# Minibinder mutants against toxin HigB-2

The target was the bacterial toxin HigB-2.

Target sequence: MRFVETPIFTKEVRDLLADDEYRSLQLALLLRPEQGAVIPGSGGLRKLRWGVGGRGKRGGLRVIYYWAAEEEIFYMLFVYPKNVQEDLTPAQLRVLGRLVREEFK

Starting binder: SESDRRFLMLVIQLFYLIARRMLERIREAKRRGMSREERRKLVERYKKQMKPAFDFVLEELPDPADKEELRKAYRKFMKEFREEVKQ

This is the structural model for those sequences.
Amino acid sequence: MRFVETPIFTKEVRDLLADDEYRSLQLALLLRPEQGAVIPGSGGLRKLRWGVGGRGKRGGLRVIYYWAAEEEIFYMLFVYPKNVQEDLTPAQLRVLGRLVREEFK
Amino acid sequence: SESDRRFLMLVIQLFYLIARRMLERIREAKRRGMSREERRKLVERYKKQMKPAFDFVLEELPDPADKEELRKAYRKFMKEFREEVKQ
């Protein structure tokens, strides 16, 4: 199993998680690749809620990823704190999901 | 809008990853002795594969400035493909 990060994800995850916390996130995905709920209408993008234990009392993170089961690759697309106001629209998520499926299937 | 901006950034990053994978495959093929002509055919296949997805995404960006930013990124990827098969 392999993780492929976008440059934006790499930058954001470094800002939001310590190295050992990110390893814990990766391990959780390795054990349960499909634990993030499929975003309806996205064509298979998943949204994972991730608690930031030991960091504080703020809300957790949201991780947008695609699990390419046949390739055994996690495409780590975006990570953001819960307090960020605006999520992608369903149409925008559908476009992202279509792009990933068509280019990696 | 903030969601449109986030969407644009994600799409550009996703095309970056796709193009990087394709370029790595072309570079590996060159190292394994694939001819320049065969590598050019592979590049054309990759470009044909990416074009419909690019056009679809472009239609989903309402702001002309965002469309142009996506076009600039796409032209950069296409230039990298062309440079990879000049030798």

All structures and binding effects here were computed rather than measured, and they may be mistaken.

## Helix 1 and the target's strands and loops

The first mutant, Q13A, was predicted to boost binding greatly over the starting design. In the middle of binder helix 1, Q13 had rested against target T6 and I8. The alanine kept T6 and reached L77 on a target strand. Its neighbours also gained contacts: binder M9 with target F78, binder L10 with target I64, and binder I12 with target I8. Removing a long polar side chain probably let the helix settle closer to this largely hydrophobic surface. The mutant became the current lead.

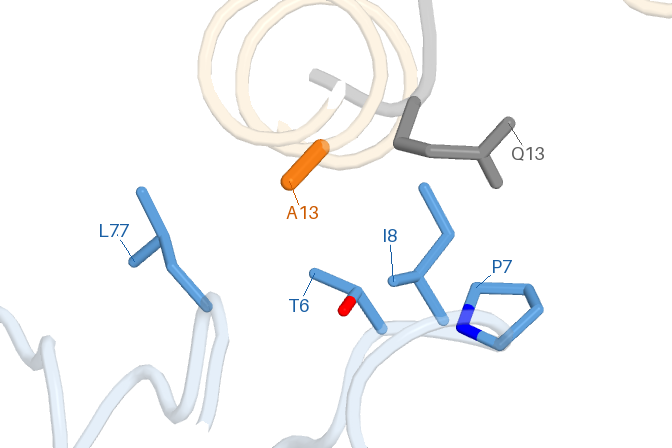
Q13A beside target T6, P7, I8 and L77, with the old side chain in gray, the new one in orange and target residues in blue. These views use one predicted model apiece and draw its polar contacts as dashes; a bond that most other predictions lack is treated as absent in the text.

E2A left predicted binding about where it was. Near the start of helix 1, the glutamate had only grazed target Q85, and the alanine was just as marginal against target E86. Binder L17 lost its contact with target F104 at no evident cost. The mutation was not kept.

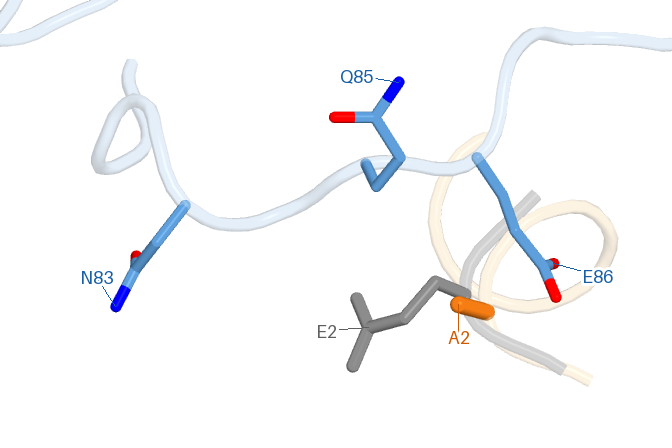
E2A near target N83, Q85 and E86.

Y16A underperformed the current lead in silico by a wide margin and was dropped. The tyrosine had lain against the target loop residues T6 and P7, whereas alanine made no lasting contact. Aromatic rings stack well on proline, and a methyl group cannot cover the same surface. The effect also spread along the helix: binder R6 lost target Y80 and its hydrogen bond to the target E86 backbone, and target F78 met binder L10 in place of M9.

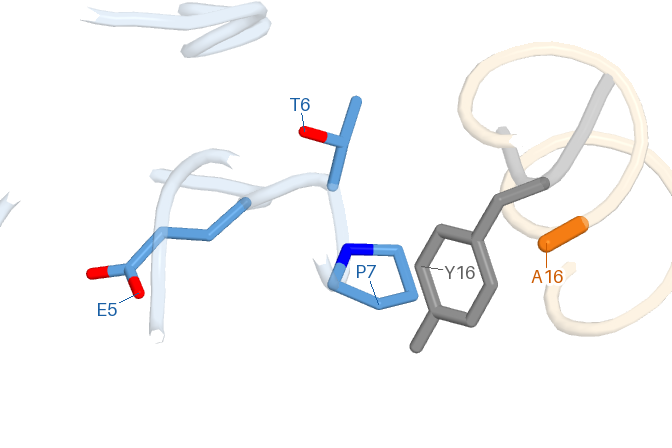
Y16A beside target E5, T6 and P7.

The double mutant L10Y and L17Y was strongly disfavored by the calculation and was not carried forward. In the current lead, binder L10 sat against target I64 and L96, and binder L17 against target Y75, L77 and F104. The mutant could not be placed reliably on the target, so its contacts were unknown. Tyrosine's bulk and hydroxyl may have suited one or both hydrophobic sites poorly, but neither mutation could be singled out.

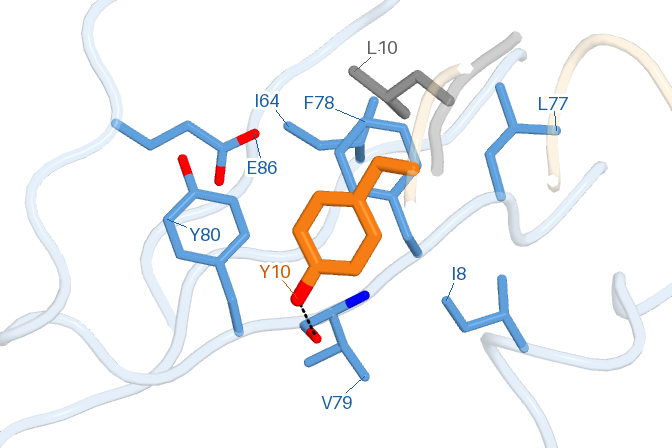
L10Y with surrounding target residues, including I64, L77, F78 and Y80.

Y16I was expected to reduce affinity sharply. Isoleucine still touched target P7 but no longer reached T6. Binder R6 also lost target L88, binder A13 lost target L77, and binder R20 lost target V4. Together with Y16A, this suggested that hydrophobicity alone was not enough here, and that the reach and flat face of the ring mattered. The current lead kept Y16.

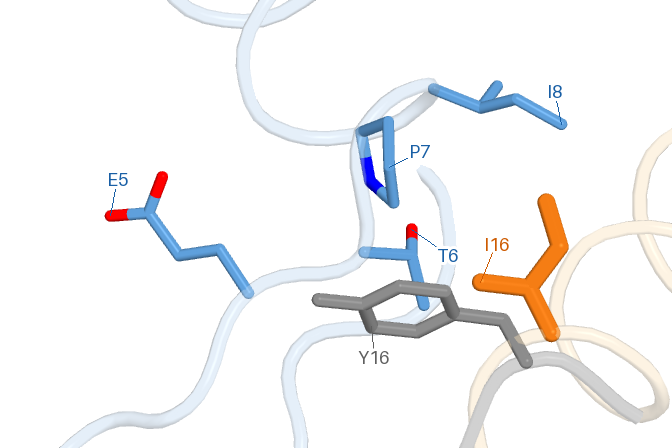
Y16I beside target E5, T6, P7 and I8.

Combining R6Y with F7M was predicted to diminish binding, and neither was kept. Binder R6 had lain along target F78, Y80 and L88 while hydrogen bonding to the backbone of target E86. Tyrosine stayed in that site and bonded to target Y80 instead. Binder F7 had covered Q92, V95 and L96 on the target's C-terminal helix, but methionine touched only target L88 and Q92.

On helix 2, binder F56 lost target R98 and binder E60 lost target V95, although binder A53 gained target L99. A looser hold on the target helix was a plausible cause, but the effects of the two mutations were not separated.

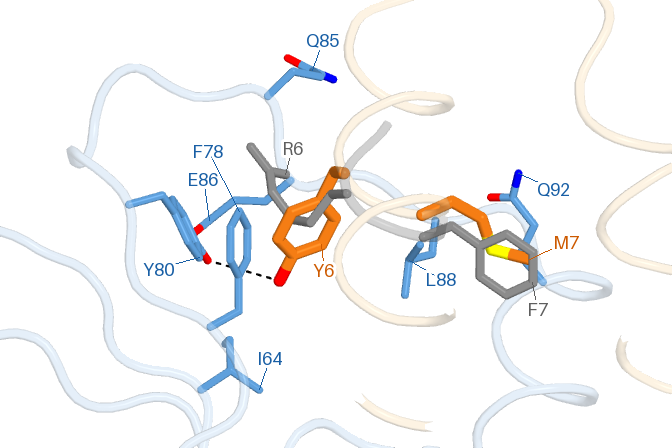
R6Y and F7M among target residues including F78, Y80, E86, L88 and Q92.

With L17V, the binder outperformed the current lead in silico. Leucine had touched target Y75, L77 and F104, while the shorter valine touched only Y75, so the contacts did not explain the gain. The site may have been slightly crowded, which would also fit the poor result of the mutant containing L17Y. The current lead now carried Q13A and L17V.

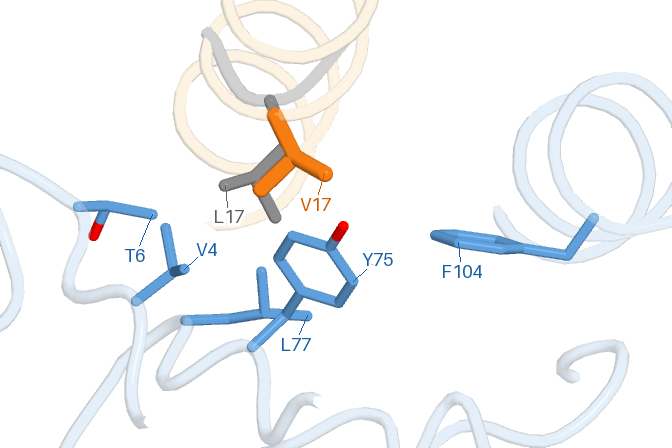
L17V beside target V4, T6, Y75, L77 and F104.

## The target's C-terminal helix and the adjoining surface

S3Q and V57A together were favored by the calculation. Binder S3 had made a backbone hydrogen bond to target E86. The longer glutamine lay against target E86 and L88 and hydrogen bonded to the backbone of target D87, a natural partner for an amide side chain. On helix 2, binder V57 had pressed against target L99, whereas alanine only brushed target V95.

Helix 1 gained hydrophobic contacts, with binder L14 reaching target L45 and L96 and binder I18 reaching target L99. Meanwhile, binder F56 and E60 left target V95, and binder R21 no longer leaned on target Y75. The target helix may have shifted toward helix 1, though this mutant alone could not show which mutation mattered. Both joined Q13A and L17V in the current lead.

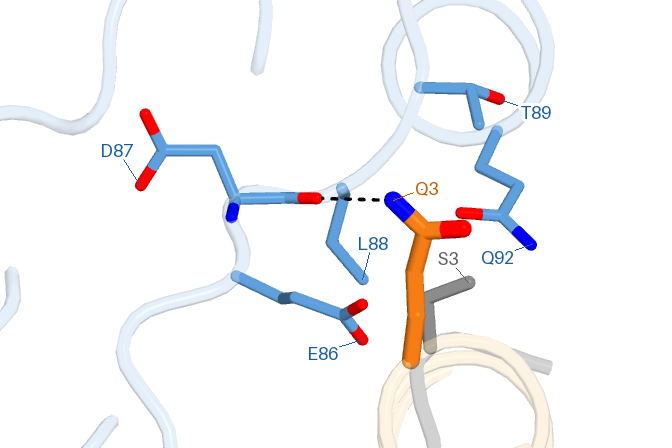
S3Q beside target E86, D87, L88, T89 and Q92.

R6F performed on a par with the current lead in silico and was not adopted. Phenylalanine retained target F78, Y80 and L88 and also touched target I64 and E86, but it could not make the arginine's hydrogen bond. Elsewhere, binder F7 gained target L88, binder V11 gained target L96, and binder E60 formed a backbone hydrogen bond to target Q92. The added contacts may simply have offset the lost bond, or the position may have contributed little.

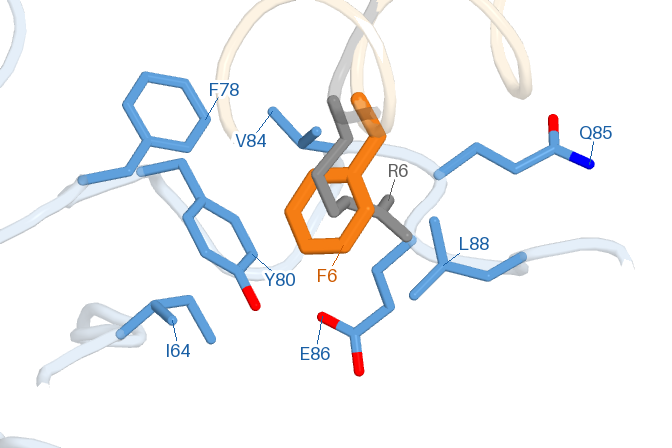
R6F among target residues including I64, F78, Y80, E86 and L88.

A13M was predicted to diminish binding severely and was discarded. The alanine fitted against target T6 and L77, and with methionine no dependable bound arrangement emerged. Polar glutamine and nonpolar methionine had now both fared far worse than alanine, which pointed to size as the constraint. Helix 1 probably passed too close to the target here to admit a long side chain.

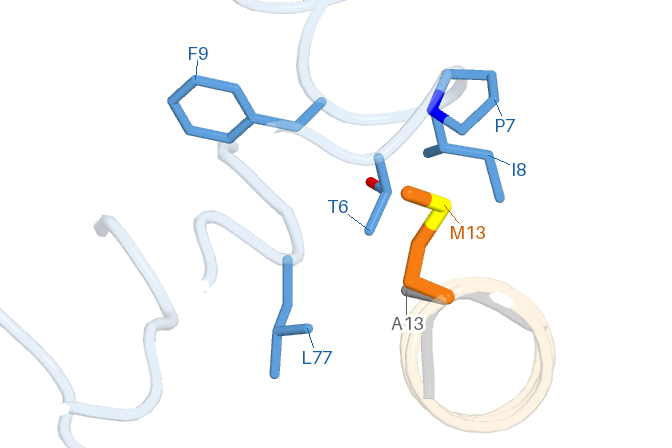
A13M laid onto the earlier design's pose, with target T6, P7, I8, F9 and L77.

## The ends of helix 1

Pairing D4E with R6F made no appreciable difference to expected affinity. Binder D4 had hydrogen bonded to target Q92, which the longer glutamate only skimmed. Binder F6 again lay against target F78, Y80, E86 and L88. Binder Q3 left target L88 and took up a hydrogen bond to target Q92, while binder F7 picked up L88, so neighbours may have compensated for the lost contacts. The current lead was unchanged.

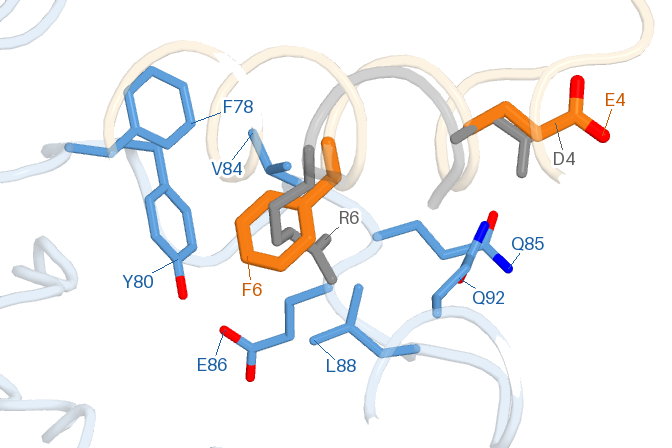
R6F and D4E with target residues including F78, Y80, E86, L88 and Q92.

D4E alone was also neutral in the calculation and was left out. The charge was preserved, but the hydrogen bond to target Q92 again gave way to a glancing contact, this time without gains elsewhere. That bond therefore seemed to be worth little, as is common at the edge of an interface, where water competes for polar groups.

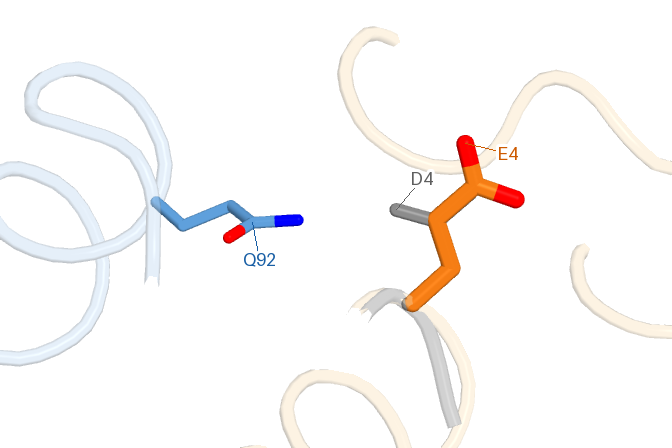
D4E beside target Q92.

Toward the other end of helix 1, R20K was predicted neither to boost nor to diminish binding. The arginine had touched target V4 while lying near the positive charge of target R2. Lysine made no persistent contact with either. Losing a small favorable contact and easing a repulsion may have cancelled out, and R20 stayed.

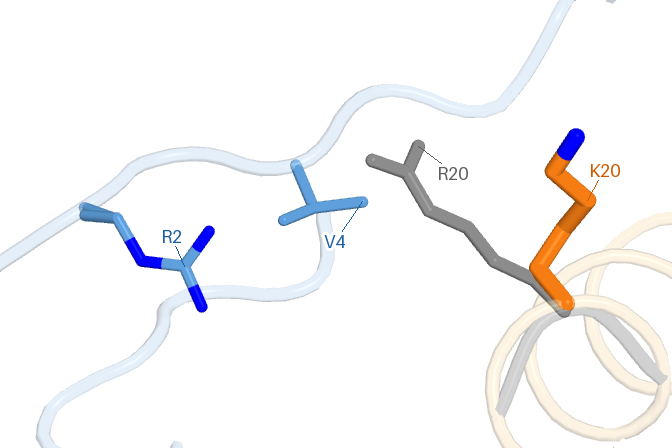
R20K near target R2 and V4.

The reversion Q3S roughly matched the current lead in silico. Serine touched target E86 but gave up target L88 and the hydrogen bond to the target D87 backbone. Because this mutant still carried A57, it suggested that V57A had supplied most of the earlier gain from S3Q and V57A, even though glutamine had made the more obvious new contacts. The current lead retained Q3.

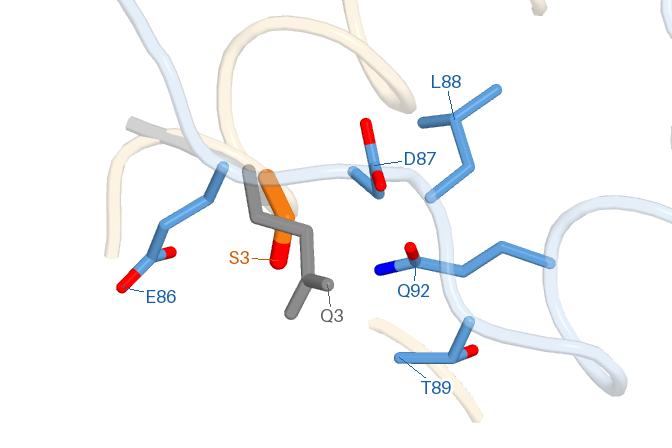
Q3S beside target E86, D87, L88, T89 and Q92.

E2Q had no clear effect on predicted affinity and was not kept. The glutamate had made only faint contact with target E86, and the glutamine was similarly peripheral near target N83. As with E2A, removing the negative charge changed little, consistent with a position largely outside the interface.

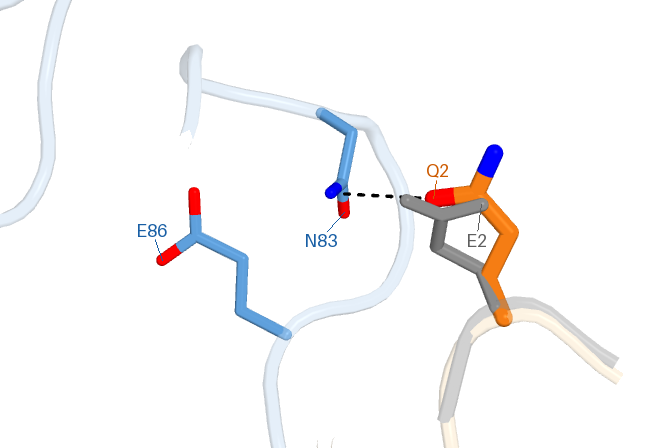
E2Q near target N83 and E86.

## The target's Y80 to Q92 segment and binder helix 2

The calculation was indifferent to R6S. Serine gave up the arginine's hydrogen bond and its contacts with target F78 and Y80, and only brushed target Q85 and L88. Binder L10 came into contact with target F78, which may have made up part of the loss. The mutation was not carried forward.

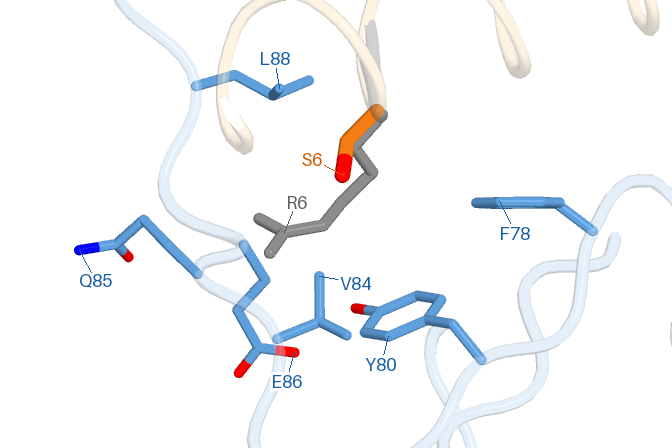
R6S among target F78, Y80, V84, Q85, E86 and L88.

R6A likewise left expected affinity essentially unchanged. Alanine rested against target Q85 in place of the arginine's partners, and binder L10 again covered target F78. Since phenylalanine, serine and alanine all stood in for arginine, position 6 appeared to matter much less than its extensive contacts implied. This also cast suspicion on F7M in the earlier pairing with R6Y, although tyrosine was never tested alone. R6 remained in the current lead.

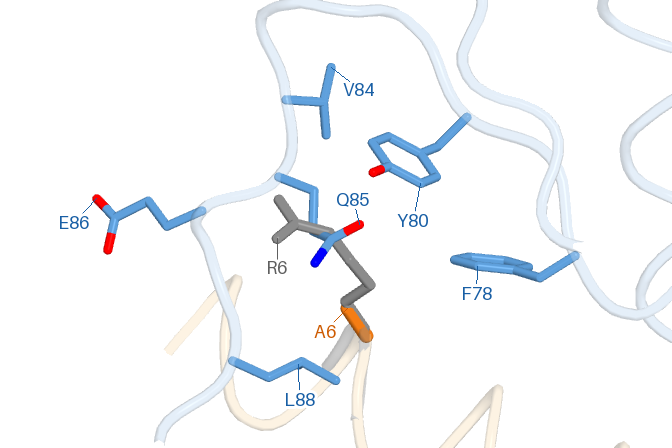
R6A among target F78, Y80, V84, Q85, E86 and L88.

The mutant carrying Q3H and F7S heavily underperformed in silico and was rejected. Histidine lost the glutamine's hydrogen bond and made only light contact with target Q85, D87 and Q92. Serine at position 7 touched and hydrogen bonded to target Q92, but lost the phenylalanine's contacts with target V95 and L96. Binder R6 also lost its bond to the target E86 backbone, and binder F56 moved from target R98 to V95.

Loss of the ring was the likelier cause, since position 3 had tolerated serine and both mutants lacking F7 had fared poorly. A contribution from the histidine could not be excluded.

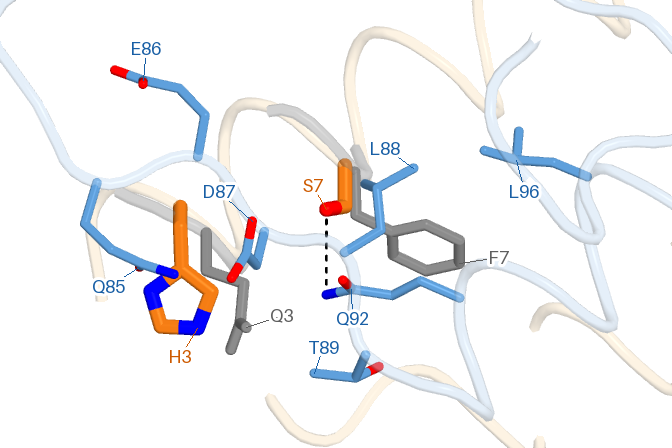
Q3H and F7S with target residues including Q85, D87, L88, Q92 and L96.

R6F combined with A53K was neither favored nor disfavored by the calculation. Binder F6 again touched target I64, F78, Y80, E86 and L88. On helix 2, lysine kept the alanine's contact with target L99 and extended to target E102, though no salt bridge was seen despite their opposite charges. Binder F7 gained target L88 and binder F56 gained target V95, while binder Q3 lost target D87 and L88 and binder L14 lost target L45. R6F had been neutral alone, so A53K appeared to add little, and neither was kept.

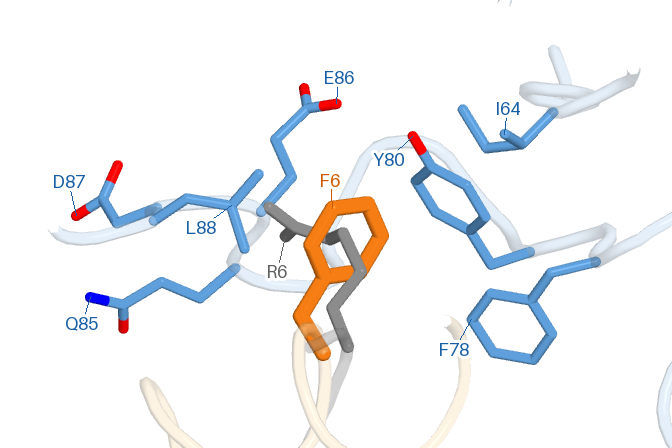
R6F with target residues including I64, F78, Y80, D87 and L88.

## The whole interface

The best design carried S3Q, Q13A, L17V and V57A. It far outperformed the starting binder in silico, and its interface was predicted with confidence.

Final binder: SEQDRRFLMLVIALFYVIARRMLERIREAKRRGMSREERRKLVERYKKQMKPAFDFALEELPDPADKEELRKAYRKFMKEFREEVKQ

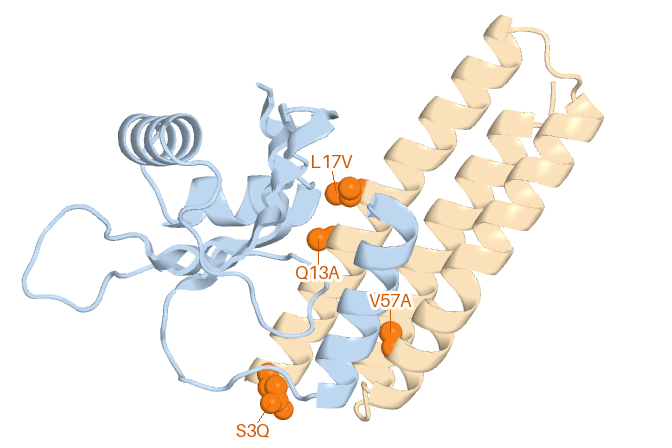
The whole final complex, with the target in pale blue, the binder in pale orange and side chains that differ from the start as orange spheres.

The predictions favored a binder whose helix 1 lay close against the hydrophobic surface formed by the target's strands and C-terminal helix. The clearest preferences were a very small side chain at binder position 13, facing target T6 and L77, and tyrosine at position 16, probably for its broad ring over target T6 and P7. Compact valine was preferred to leucine at position 17, beside target Y75. Less direct evidence supported alanine at position 57 on helix 2, phenylalanine at position 7 over target V95 and L96, and leucine at position 10 against target I64 and L96.

Binder M9, I12, L14, F15 and I18 filled out the modelled hydrophobic face. Binder R21 formed salt bridges with target E71 and E103, and binder R25 with target E103. None of these positions was mutated, so their importance was inferred from the structure alone.

Binder positions 2, 3, 4, 6, 20 and 53 each accepted at least one substitution with little predicted effect, and extra contacts there brought no clear benefit. The calculation disfavored long side chains at position 13, alanine or isoleucine at position 16, tyrosines at positions 10 and 17 together, and both double mutants that removed the ring at position 7.